# Fitting a helical minibinder to a SnoaL-like domain

The target, a SnoaL-like domain-containing protein from Actinomycetota, posed a problem of mixed chemistry. Its strands presented aliphatic and aromatic side chains interspersed with acids and arginines, so a binder had to cover nonpolar surface while accommodating charges that are costly to remove from water. All structures and binding outcomes described here were computed predictions, with no assay behind them.

Target sequence: MDEQRLRAWVAAYERAWRTPGTEVLGELFTADATYRQTPYREPVRGLPAIARMWEAERAGPDEVFRMTGEPVALDGDTAVVRVEVSYGEPVRQEYRDLWVIRFAGDGRCRAFEEWPFWPEKSHRPD

Starting minibinder, 63 residues: SAEYRRMERAINEILAVLRRIQRRFGKRMEEIKGDLEFAKEYQKLSKGYNTLQEFIDELEAML

Co-folded model of the target and the binder:
Amino acid sequence: MDEQRLRAWVAAYERAWRTPGTEVLGELFTADATYRQTPYREPVRGLPAIARMWEAERAGPDEVFRMTGEPVALDGDTAVVRVEVSYGEPVRQEYRDLWVIRFAGDGRCRAFEEWPFWPEKSHRPD
Amino acid sequence: SAEYRRMERAINEILAVLRRIQRRFGKRMEEIKGDLEFAKEYQKLSKGYNTLQEFIDELEAML
């Protein structure tokens, strides 16, 4: 895995989010991949479960959003990416997202973990 | 609480990954410090190192 291939994967992730359906997810994730949306829950495991989570999280084909991804580090098969996401025009919601991505040898993700940082929320349960 | 302990473990797990990578960046930065042949690499590592530190600080504050 190198920075060019990492940037391509991040771009493909964005395209997948904009693409109706979930068929493309098999190009991004391995069959047994894990996907952790938050530190408070167990990861979703396997492509069928990831596809269900993916559909549940998307608002629909008319969702207005912008996404940028900046590679922070690439250490072997582990990548760290800083992602900024905004929703709406004008912007109604935005957050910074930390992605930790572990790649398989074929360039698909075998473990995906994201940590959203919302400007007005605590991430600590009290 | 059980929720806090789960969060604490998850935070410490991600911190271990970020700190390991940051240490490797720091080590390489010391190896090439002041060498004009590697000035672009040093700048890139420094940016990554600082960004990793920002996330580490935010995660540690959640503990």

The binder laid two helices across this site. The first ran from the target's Pro39 and Trp115 toward its Asp75, and the second passed over the target's Val72, Leu98 and Phe117. Each mutant was compared with the working design, meaning the best sequence up to that point.

## 1. I11V

For the binder carrying I11V, predicted association was favored over the starting design. Both Ile11 and Val11, on the first helix, rested against the target's Trp115. Elsewhere, binder Arg20 no longer sat near the like-charged target Arg102. Trimming one carbon may have let the helix settle more comfortably. The mutation entered the working design.

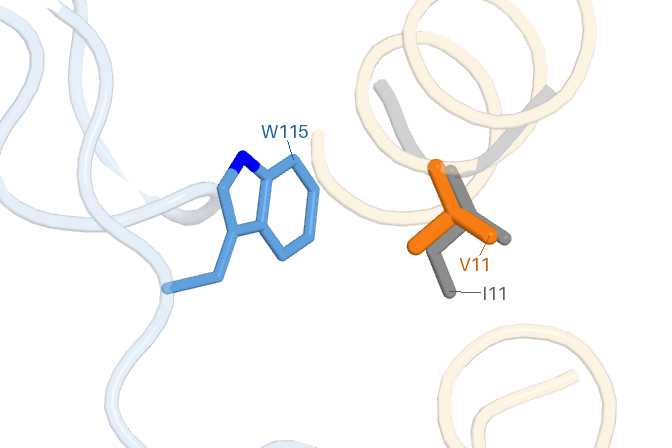
I11V beside target Trp115, with the old side chain in gray, the new one in orange and the target in blue. In every panel, a dashed line is a polar contact in that particular model; some don't hold up in repeat predictions, and the text doesn't count them.

## 2. L59Y

Introducing L59Y brought a steep decline in predicted binding. Leu59, on the binder's second helix, had nestled against the target's Trp115 and Phe117, whereas the mutant could not be placed reliably. A rigid phenol ring was probably too bulky for that space. Leucine stayed.

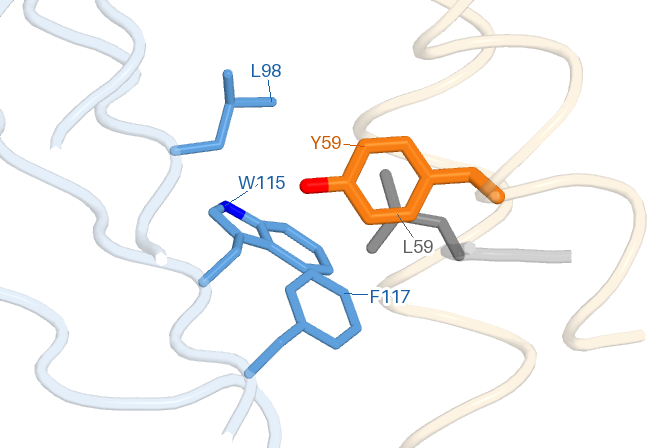
L59Y with target Leu98, Trp115 and Phe117.

## 3. L52G

When the binder took on L52G, its modelled engagement was severely impaired. Leu52, on the second helix, had contacted the target's Val72, and no dependable arrangement emerged for the mutant. Glycine offers no side chain and destabilizes helices, and either effect could have contributed. The mutation was dropped.

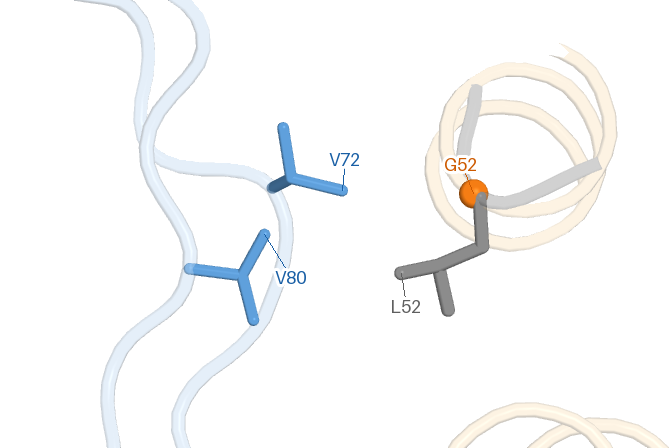
L52G laid onto the earlier design's pose, with target Val72 and Val80.

## 4. R24V

With R24V, predicted binding was greatly diminished. Arg24, on the binder's first helix, had lain against the target's Asp75 and formed a salt bridge with it. The mutant's placement was uncertain. Valine cannot hydrogen-bond to a carboxylate through its side chain, and its branching near the backbone suits helices poorly, so it may have been doubly unsuitable here. Arginine was retained.

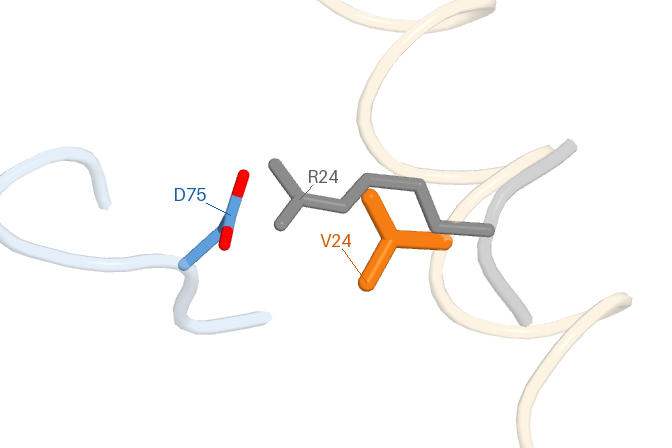
R24V with target Asp75.

## 5. Y4E

For the binder carrying Y4E, computed association was on par with the working design. Tyr4, near the start of the first helix, had only grazed the target's Pro125, and glutamate found no lasting partner. Binder Met7 also lost contact with target Pro39, at no evident cost. The working design kept tyrosine.

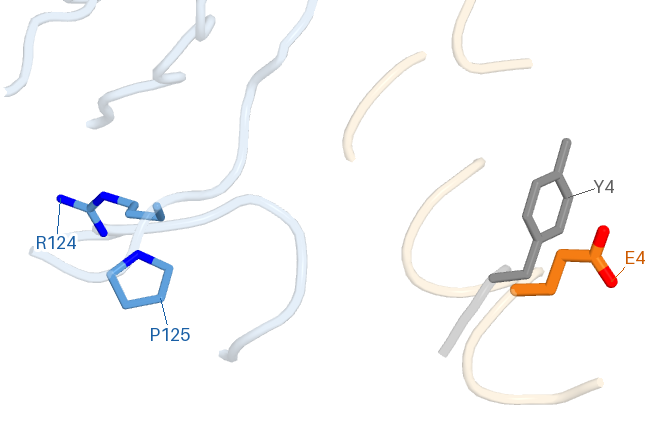
Y4E with target Arg124 and Pro125.

## 6. F55Y

Introducing F55Y gave a decline in predicted binding. Phe55, on the binder's second helix, sat among the target's Arg82, Arg96, Leu98 and Phe117. Tyrosine kept the same neighbors, so the contacts did not explain the loss. Its hydroxyl may have been crowded, or buried without a hydrogen-bond partner. Phenylalanine remained.

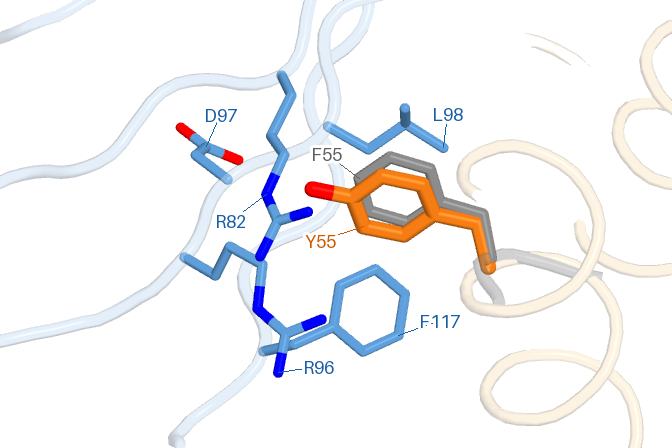
F55Y with target Arg82, Arg96, Asp97, Leu98 and Phe117.

## 7. Y4Q

When the binder took on Y4Q, its expected engagement was preserved. Glutamine gave up the glancing contact with target Pro125 and made no stable replacement. Together with the glutamate mutant, this suggested that binder position 4 contributed little. The mutation was not carried forward.

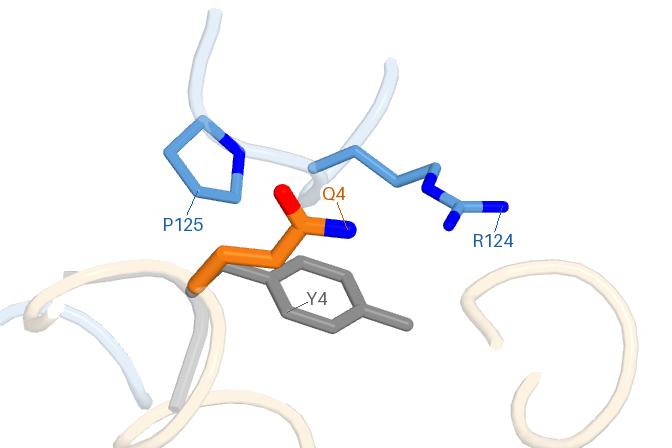
Y4Q with target Arg124 and Pro125.

## 8. F55W

F55W sharply diminished predicted binding. Binder Phe55 had fitted between the target's arginines, Leu98 and Phe117, but the tryptophan mutant had no convincing position on the target. As with tyrosine, the likely difficulty was a space suited to a plain phenyl ring. The working design was unchanged.

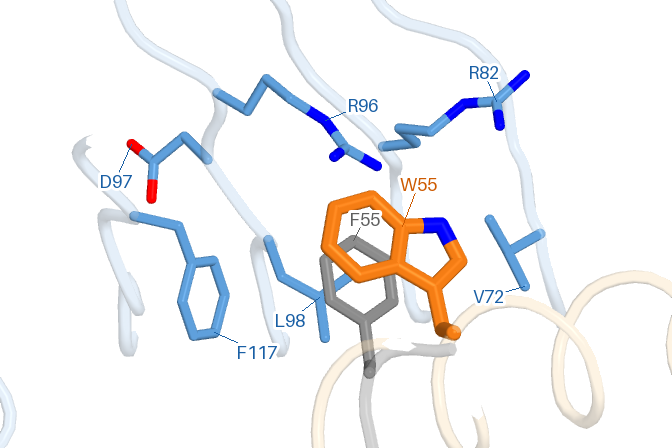
F55W with target Val72, Arg82, Arg96, Asp97, Leu98 and Phe117.

## 9. E58L

For the binder carrying E58L, predicted association was strongly favored over the working design. Glu58, on the second helix, had formed a salt bridge with the target's Arg96 while leaning on its Phe117. Leucine kept the Phe117 contact, and binder Glu54, one turn away, now lay against Arg96 and took over the salt bridge.

This division of labor plausibly explained the gain: the aromatic ring received a nonpolar neighbor while the arginine still had a countercharge. E58L joined I11V in the working design.

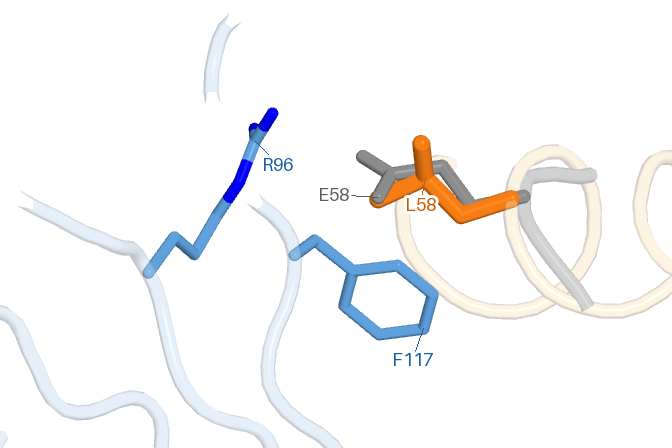
E58L with target Arg96 and Phe117.

## 10. R24N

Introducing R24N produced no appreciable shift in predicted binding. In the working design, Arg24 paired with the target's Asp75 and hydrogen-bonded to the backbone of its Leu74. Asparagine merely brushed Asp75, and binder Ile21 lost contact with target Ala73.

The salt bridge therefore seemed dispensable. Valine's earlier penalty may have reflected its nonpolar, branched side chain more than the missing charge, although that mutant preceded E58L. Arg24 stayed.

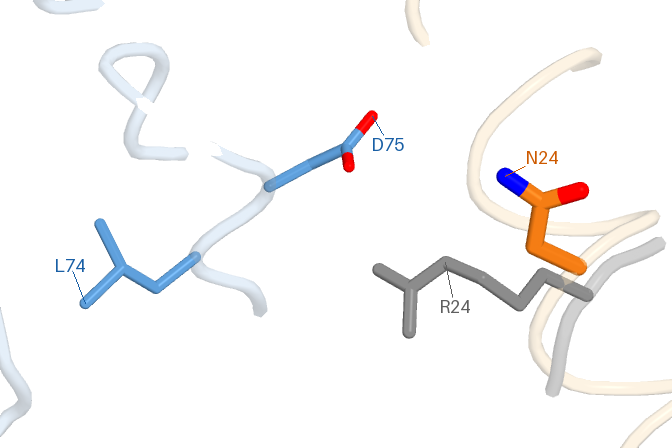
R24N with target Leu74 and Asp75.

## 11. L52T

When the binder took on L52T, its modelled engagement was badly impaired. Leu52 had rested on the target's Val72, but threonine left the binding geometry unresolved. Like glycine, it has less nonpolar reach and lower helix propensity than leucine, which could account for both results. Leucine was kept.

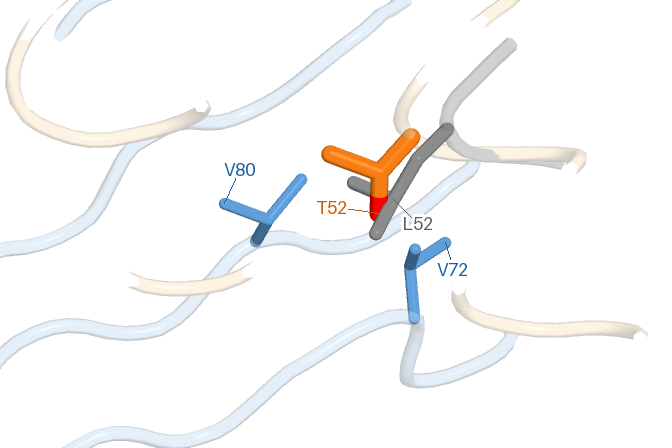
L52T with target Val72 and Val80.

## 12. L59M

With L59M, computed binding was diminished. Methionine still touched the target's Trp115 and Phe117, but binder Glu54 lost a salt bridge to target Arg82. The longer, more flexible chain may have disturbed the local fit. Taken with tyrosine, it suggested a preference for leucine's compact shape, and the mutation was set aside.

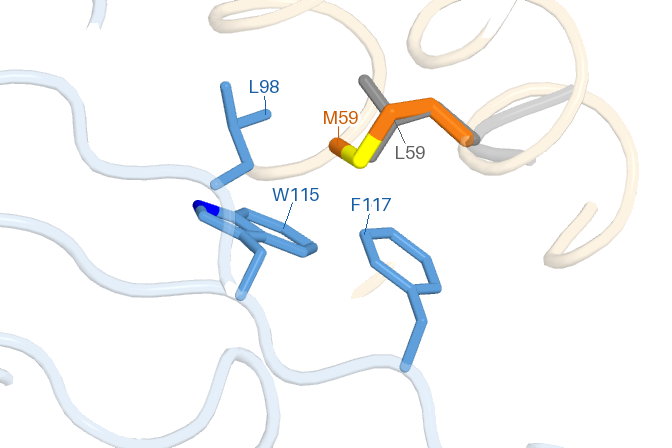
L59M with target Leu98, Trp115 and Phe117.

## 13. I14V

For the binder carrying I14V, predicted association was favored over the working design. Ile14, on the first helix, had touched the target's Val100 and Trp115, while valine kept only Trp115. A lost contact did not itself explain an improvement, though less bulk may have eased the helix against the indole ring. The working design adopted I14V.

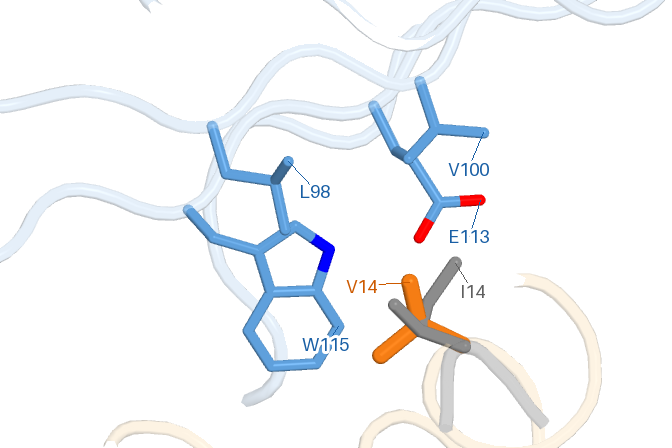
I14V with target Leu98, Val100, Glu113 and Trp115.

## 14. K44L

Introducing K44L left predicted binding about where it was. Lys44, on the binder's second helix, had formed a salt bridge with the target's Glu3, whereas leucine made no persistent contact. Exposed ion pairs often contribute little because water competes for both charges, which may have applied here. Lysine was retained.

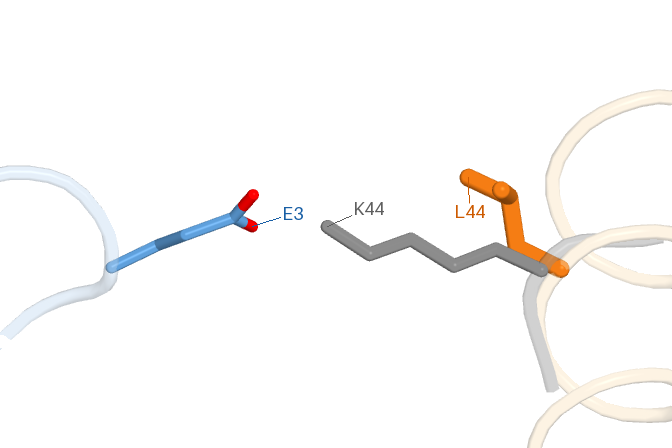
K44L with target Glu3.

## 15. K44R

When the binder took on K44R, its expected engagement was preserved. Arginine kept the positive charge but did not hold on to target Glu3, further suggesting that this bridge mattered little. The working design again kept lysine.

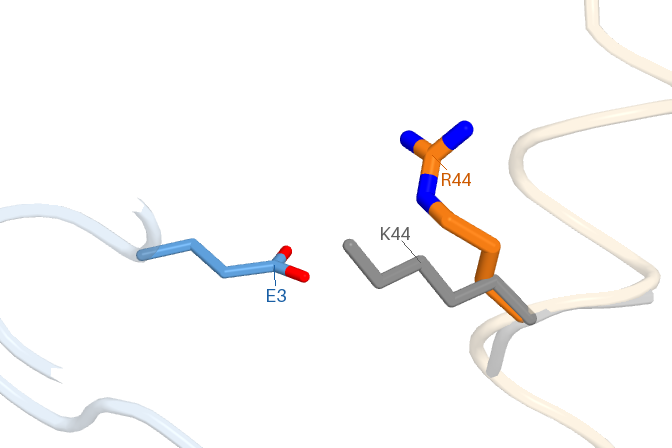
K44R with target Glu3.

## 16. F55Y

F55Y was examined again, now with E58L and I14V in place, and it greatly diminished predicted binding. Tyrosine still contacted the target's Arg82, Arg96, Leu98 and Phe117. However, binder Arg24 lost its hydrogen bond to the target's Leu74 backbone, and binder Glu54 and Met62 lost their packing against target Arg96 and Phe117, respectively. Accommodating the hydroxyl may have shifted the whole binder. Phe55 stayed.

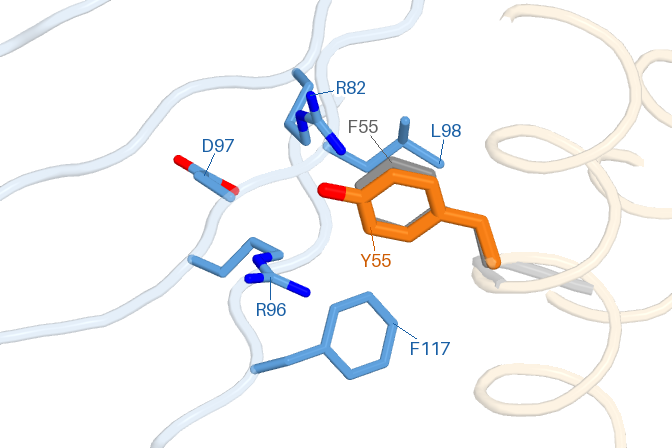
F55Y with target Arg82, Arg96, Asp97, Leu98 and Phe117.

## 17. V11S

For the binder carrying V11S, predicted association was strongly disfavored relative to the working design. Serine, like valine, touched the target's Trp115. Binder Lys47 gained a salt bridge with target Glu70, while binder Arg6 stopped packing against target Glu42. A small polar group probably covered the indole poorly, making valine the best balance of size and hydrophobicity among the residues tried here. The mutation was discarded.

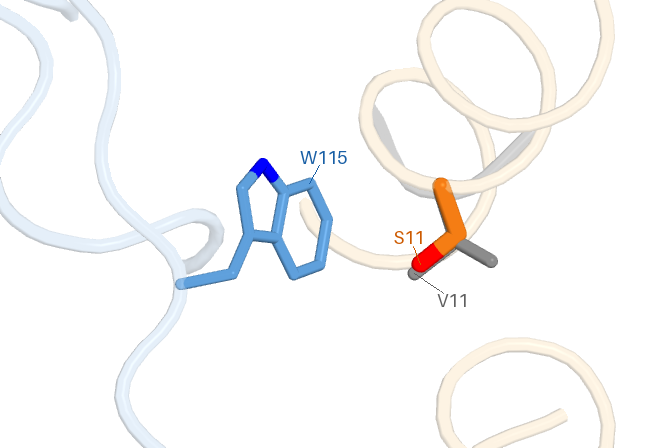
V11S with target Trp115.

## What this target wanted from a binder

The best design overall carried I11V/I14V/E58L. Its predicted binding was far better than that of the start, and its interface was modelled with confidence.

Final sequence: SAEYRRMERAVNEVLAVLRRIQRRFGKRMEEIKGDLEFAKEYQKLSKGYNTLQEFIDLLEAML

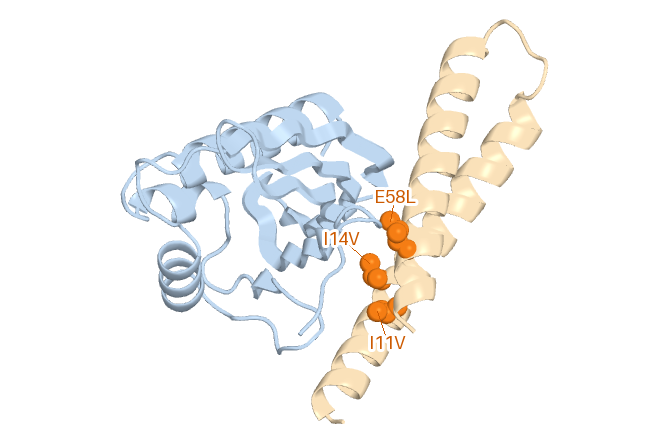
The final complex, with the target in pale blue, the binder in pale orange and the I11V/I14V/E58L side chains as orange spheres.

The predictions favored a closely fitted nonpolar center. On the binder's first helix, that meant valine at positions 11 and 14 against target Trp115. On the second, it meant Leu52 against target Val72, Phe55 between the target's arginines and Leu98, and Leu58 and Leu59 against target Phe117, with Leu59 also reaching Trp115.

Around that center, the favored design paired binder Glu54 with target Arg82 and Arg96. Binder position 24 accepted either arginine or asparagine beside target Asp75, while positions 4 and 44 tolerated the replacements tried.

The predictions argued against larger rings at binder position 55, tyrosine or methionine at 59, glycine or threonine at 52, serine at 11 and valine at 24. Overall, they rewarded side-chain size and polarity matched to the central patch more than the preservation of any peripheral salt bridge tested.